Nanobody variants against an integrase DNA-binding domain-containing protein from Alphaproteobacteria

Target: MSLTTLKVRHAKPGRHADAHGLYLHVRESGARSWVLRIQHRGSRRDFGLGPVHEVSLAETRALAAELRKQVRTGLEPQRERPGRRRSAPTFESVARDC

Starting nanobody and first reference, numbered sequentially along the chain: QVQLVESGGGLVQPRGSLRLSCAASGFTSSILSVSWYRQAPGKEREMVSTIILKLDIINYSDSVKGRFTISRDNAKNTVYLHMNSLKPEDTAVYYCNARTLRSSPWGQGTQVTVSS

All structures and effects on binding described here are computed predictions, not measurements.

Variant 1. Q: What do I57S in the binder's CDR2 and R99N in CDR3 do? A: The pair is predicted to be neutral and is not kept. I57 packs against target F47, L67, P77 and R79, whereas serine only grazes the surface. R99's salt bridge to target E66 becomes a hydrogen bond, and binder D56 loses target E80. These losses leave the unchanged outcome unexplained.

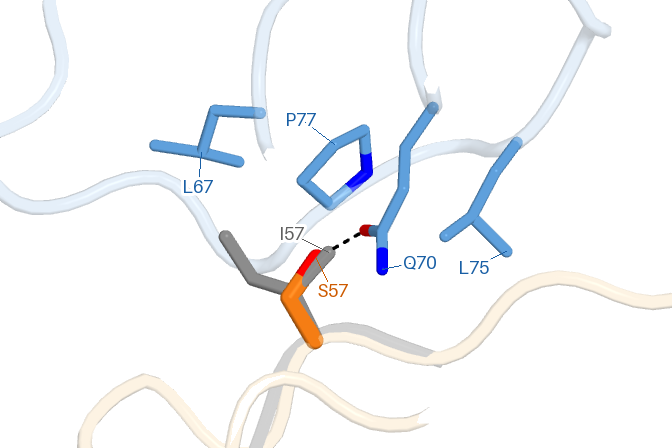
I57S beside target L67, Q70, L75 and P77, with the old side chain gray, the new one orange and target residues blue. Throughout, dashed lines are the polar contacts of just the one model drawn; the description keeps to bonds found in a majority of the models.

Variant 2. Q: How do S33Y in CDR1 and T50Y in CDR2 fare? A: Predicted affinity decreases. In the reference, S33 brushes target E66 and T50 rests against target Q70. The variant cannot be placed reliably, so neither tyrosine can be singled out.

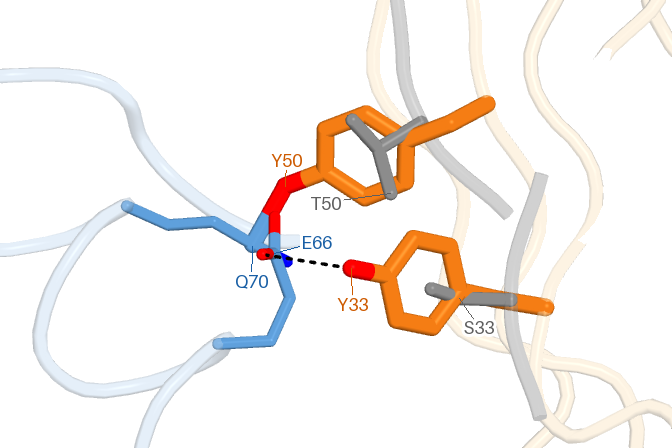
T50Y and S33Y with target E66 and Q70.

Variant 3. Q: What follows from L32Y in CDR1 with L55S in CDR2? A: The combination is computed to be unfavorable. L32 skims target E59, A62 and L63, while L55 packs against target L49. Serine may be too short to replace that packing, but the variant's pose is uncertain.

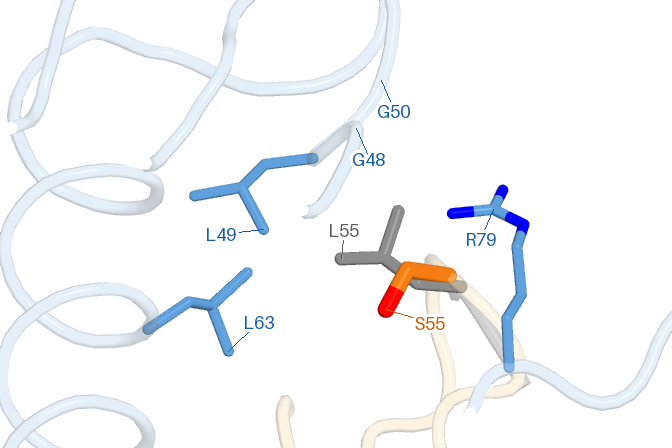
L55S with target G48, L49, G50, L63 and R79.

Variant 4. Q: What happens with N59R in CDR2 and R99H? A: These edits are predicted to be deleterious. N59 hydrogen-bonds to target Q70 and lies against L75 and P77, a site that may suit a compact amide. Histidine is unlikely to preserve R99's salt bridge, though no dependable pose confirms either idea.

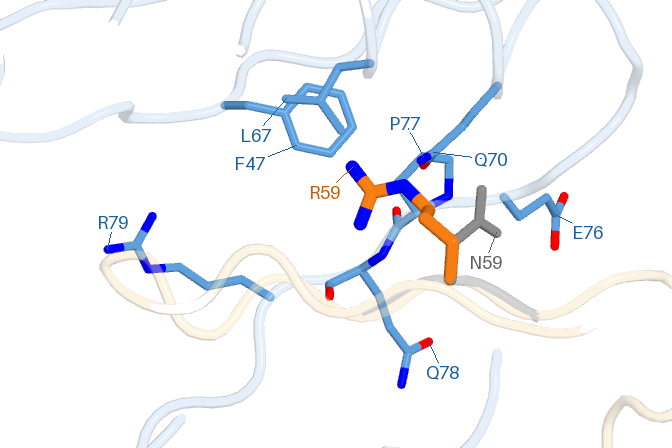
N59R amid target F47, L67, Q70 and E76 to R79.

Variant 5. Q: How does S33N with I57E compare? A: It is inferior by the score, with no trustworthy placement. Glutamate would bring a charge to where I57 meets the target's hydrophobic F47 and L67. That is a plausible cost, although S33N may contribute.

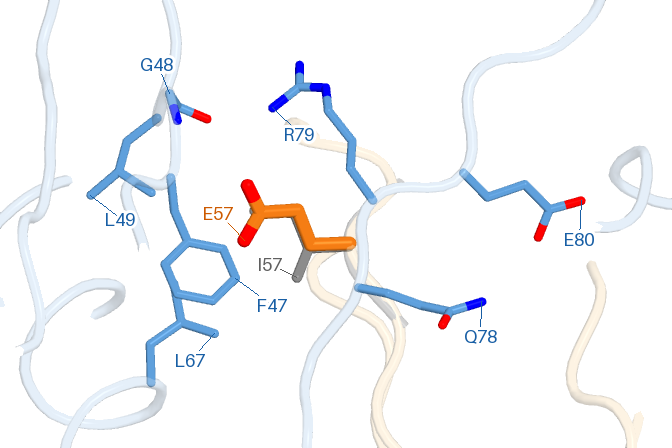
I57E near target F47, L49, L67 and R79.

Variant 6. Q: What is the effect of L32A with L101M in CDR3? A: Predicted affinity decreases sharply. Both leucines sit by a target helix, L32 loosely and L101 against A58 and E59. Alanine is shorter and methionine more flexible, but without a reliable pose the size of the drop is unexplained.

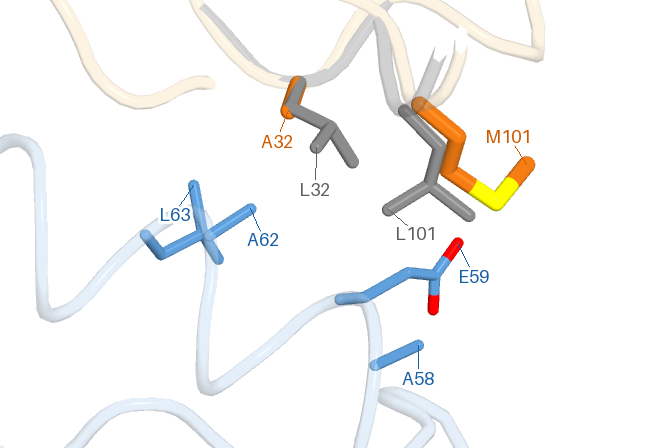
L101M and L32A with target A58, E59, A62 and L63.

Variant 7. Q: What about R99N with L101H? A: The pair is predicted to be tolerated, with no gain, and the reference stands. N99 only grazes target A62 and E66, H101 keeps target A58 but not E59, and binder I52 leaves target L67. R99's salt bridge again appears dispensable.

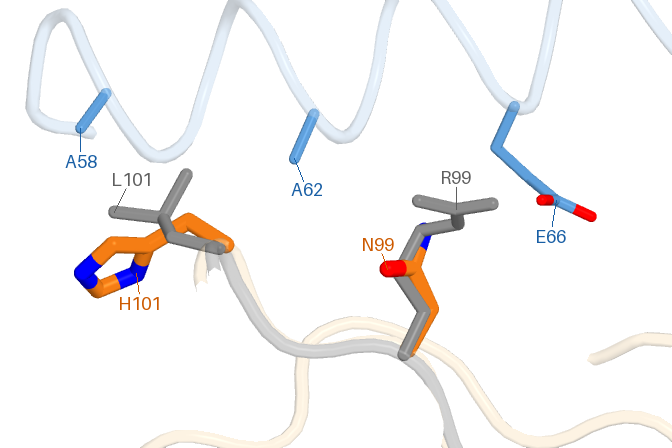
L101H and R99N with target A58, A62 and E66.

Variant 8. Q: How do L32K and L101R perform? A: They are computed to be unfavorable. Both leucines lie near the target's acidic E59, yet positive charges bring no benefit. Lost nonpolar contact may matter more, but the new pose is too uncertain to tell.

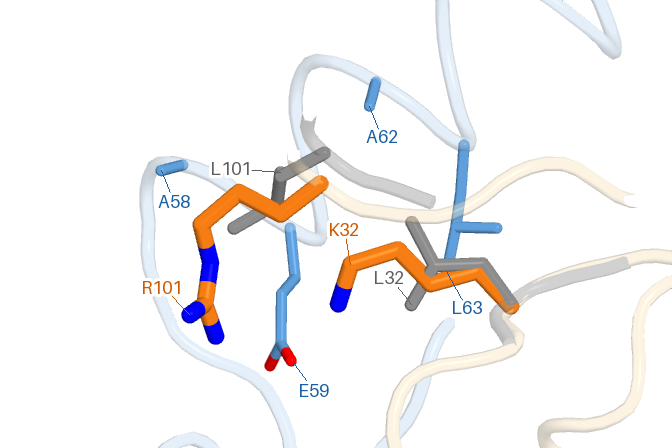
L101R and L32K with target A58, E59, A62 and L63.

Variant 9. Q: What comes of L55W with N59H? A: Predicted affinity decreases. Rings replace the leucine against target L49 and the amide bonded to target Q70. Crowding or a lost hydrogen bond could be responsible, though the model settles on no clear arrangement.

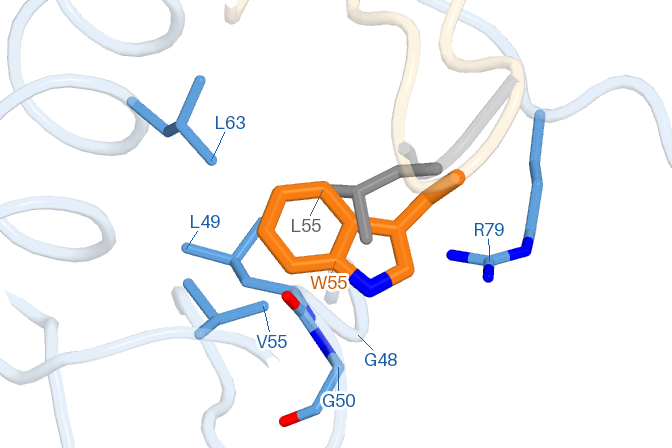
L55W near target L49, V55, L63 and R79.

Variant 10. Q: What do L32P and, in CDR2, D56Y do? A: Together they are predicted to be damaging, and the pose is unresolved. D56 pairs with target E80 through the backbone, which tyrosine could in principle also do. Proline might distort CDR1, but its effect is not isolated.

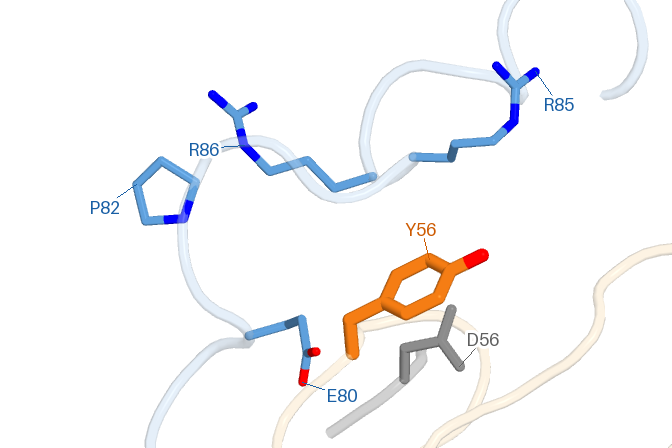
D56Y with target E80, P82, R85 and R86.

Variant 11. Q: How do L55Q and I58L, both in CDR2, fare? A: Predicted affinity increases, and this variant becomes the reference. Q55 still packs against target L49, now hydrogen-bonds to its backbone, and bonds through its own backbone to target R79. L58 retains the backbone pairing with target Q78 but packs less against E80. The new hydrogen bonds are a likely explanation, though the edits arrive together.

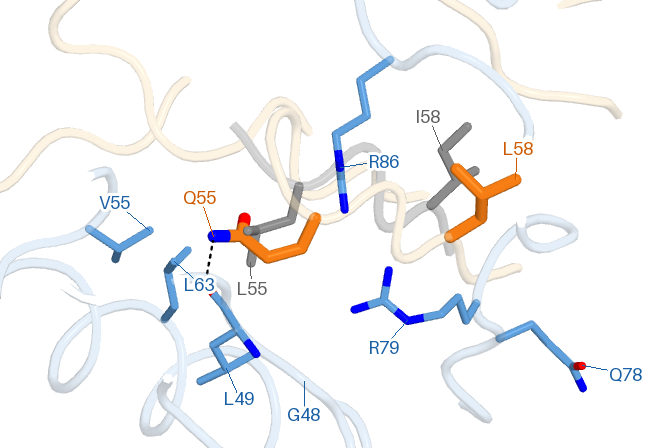
L55Q and I58L near target L49, L63, Q78 and R79.

Variant 12. Q: What is the result of S33W with I57L? A: The pair is predicted to be highly advantageous and is carried forward as the reference. S33 has no stable contact, whereas W33 covers A62, L63 and E66 on the target helix. Binder residue 57 shifts from target L67 and P77 to F47, L67 and R79, and binder K54 and N74 reach target T90. Both edits plausibly bury more nonpolar surface, so neither earns sole credit.

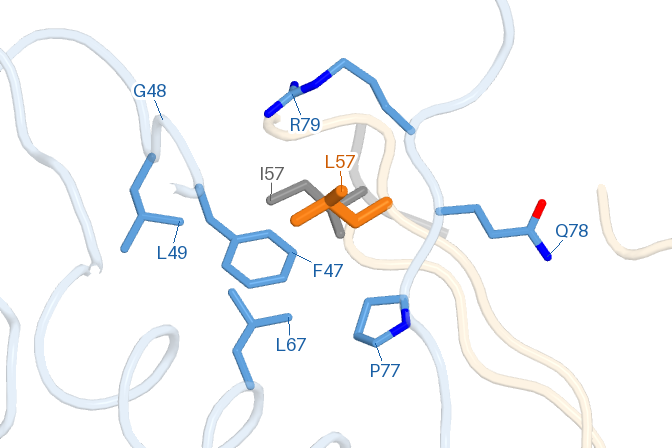
I57L among target F47, L49, L67 and P77 to R79.

Variant 13. Q: What happens with I52S and Q55S in CDR2? A: The variant is inferior by the score. S52 gives up I52's packing against target L67. S55 still touches target L49 but loses the hydrogen bonds to L49 and R79, and binder K54 loses its bond to the backbone of target E54. A new salt bridge from binder R72 to target E80 apparently cannot compensate.

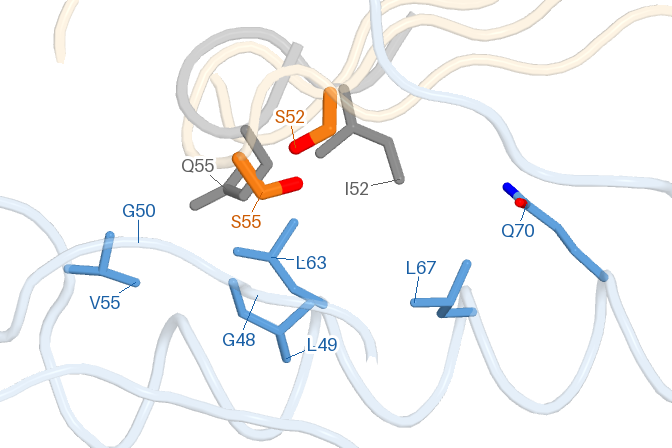
Q55S and I52S near target L49, L63, L67 and Q70.

Variant 14. Q: How do S29L in CDR1 and L53M in CDR2 compare? A: They are predicted to be strongly deleterious. In the reference, L53 packs against target F91 and S29 brushes it. Neither replacement holds a contact, the binder shifts, and its A24 and T28 also leave F91. Keeping hydrophobic character is seemingly not enough.

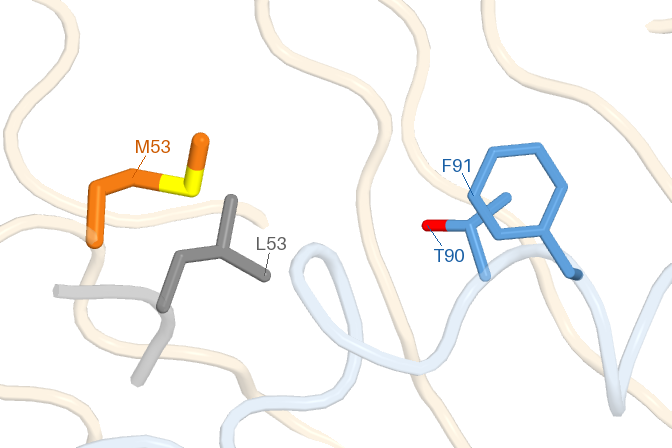
L53M with target T90 and F91.

Variant 15. Q: What follows from L57H with N59M? A: Predicted affinity decreases steeply. H57 loses leucine's packing against target F47, L67 and R79, while M59 keeps target L75 but cannot replace the hydrogen bond to Q70. The binder moves, and its D56 unpairs from target E80. A new backbone bond between binder Y60 and target E76 does not appear to offset this.

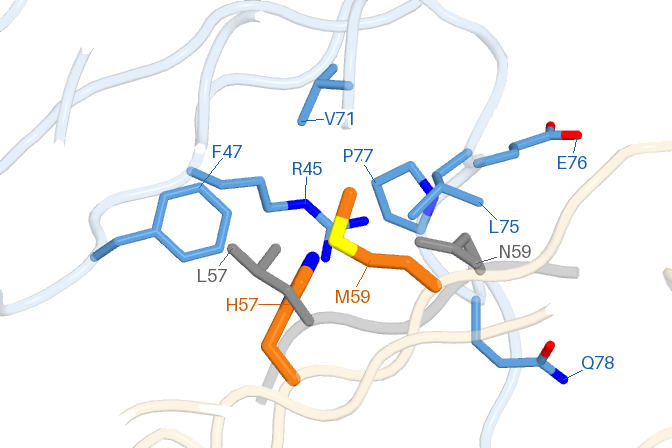
N59M and L57H near target F47, V71 and L75 to Q78.

Variant 16. Q: What do I31N in CDR1 and L57V do? A: They are computed to be unfavorable. N31 loses I31's contact with target F91, and the pose shifts. V57 packs only against target P77, suggesting that valine is too short to reach F47 and L67.

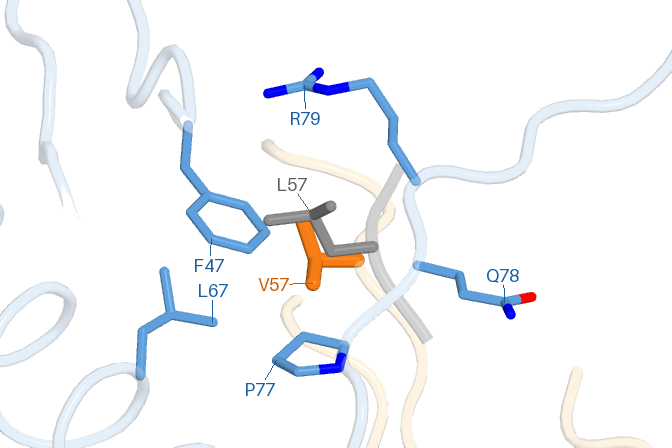
L57V with target F47, L67 and P77 to R79.

Variant 17. Q: How does S29T with L57Q perform? A: It is far inferior by the score. Q57 merely skims target F47 and P77 to R79, so a polar amide seems a poor substitute for leucine's packing. The binder shifts, and its T29, A24 and T28 all lack contact with target F91.

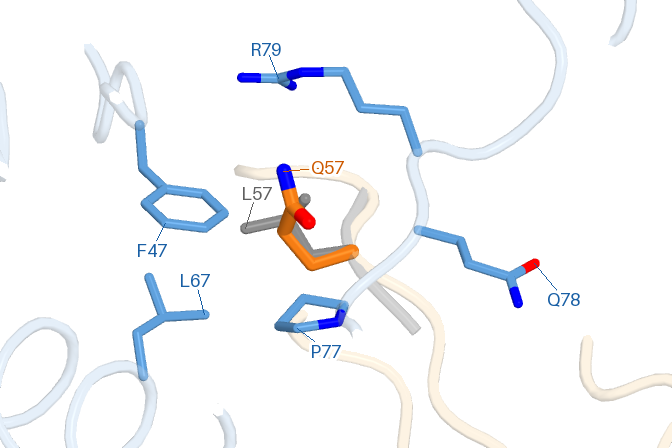
L57Q with target F47, L67 and P77 to R79.

Variant 18. Q: What is the effect of S29N with L58I? A: The pair is predicted to be beneficial and becomes the reference. N29 gives up serine's faint contact with target F91. The restored I58, like L58 in the previous reference, pairs with the backbone of target Q78 and packs against E80. These contacts do not explain the gain.

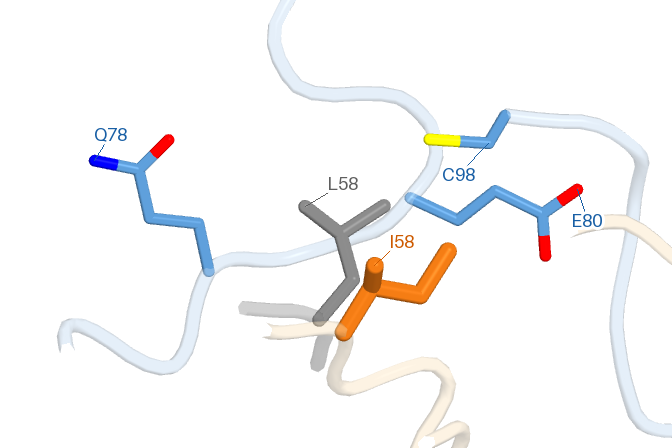
L58I with target Q78, E80 and C98.

Variant 19. Q: What comes of L53D with D56G? A: The edits are predicted to be severely damaging. Neither L53 nor D53 holds a stable contact. G56 removes a negative charge near target E80, but the backbone pairing with E80 vanishes and the binder adopts a different pose. Glycine's flexibility or the new charge at 53 may unsettle CDR2.

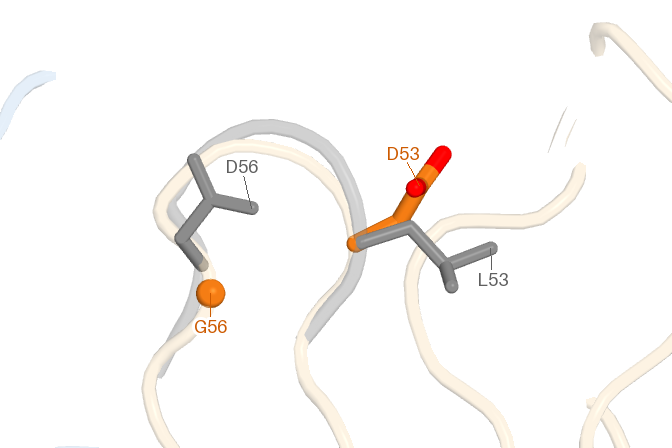
D56G and L53D, with no target residue close enough to be drawn.

The best design is variant 18, which carries S29N, S33W, L55Q and I57L. Its modelled interface is confident, and it is predicted to bind far better than the start.

Final sequence: QVQLVESGGGLVQPRGSLRLSCAASGFTNSILWVSWYRQAPGKEREMVSTIILKQDLINYSDSVKGRFTISRDNAKNTVYLHMNSLKPEDTAVYYCNARTLRSSPWGQGTQVTVSS

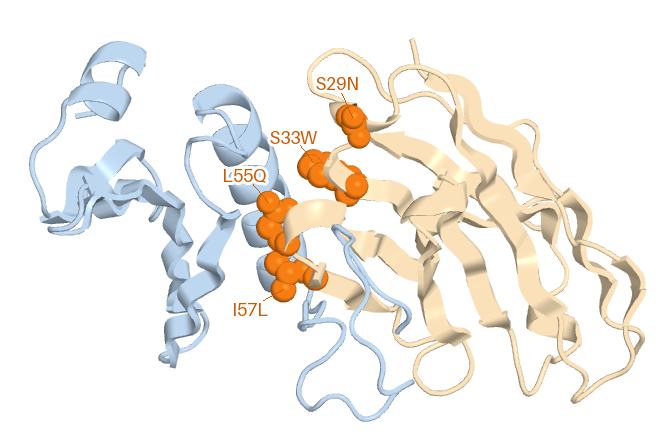
The final complex, with the target pale blue, the binder pale orange and side chains that differ from the start as orange spheres.

For this target, the predictions favor an interface carried by the binder's CDR2. Its D56 and I58 pair with the backbone of target E80 and Q78, while K54 and Q55 hydrogen-bond to the backbone of target E54 and L49. Binder I52 and L57 supply aliphatic packing against target L67, with L57 also reaching F47, and N59 offers a compact amide to target Q70. Outside CDR2, the predictions favor tryptophan at binder position 33 against target A62, L63 and E66, with leucines at 32 and 101 along the same helix. The salt bridge from binder R99 appears optional.

They disfavor replacing the binder's L32 or N59, serine or tryptophan at 55, and glycine or tyrosine at 56. Polar or shorter side chains at 57 generally fare poorly, although serine is tolerated in the starting design. Because every variant pairs two edits, these preferences for individual positions remain inferences.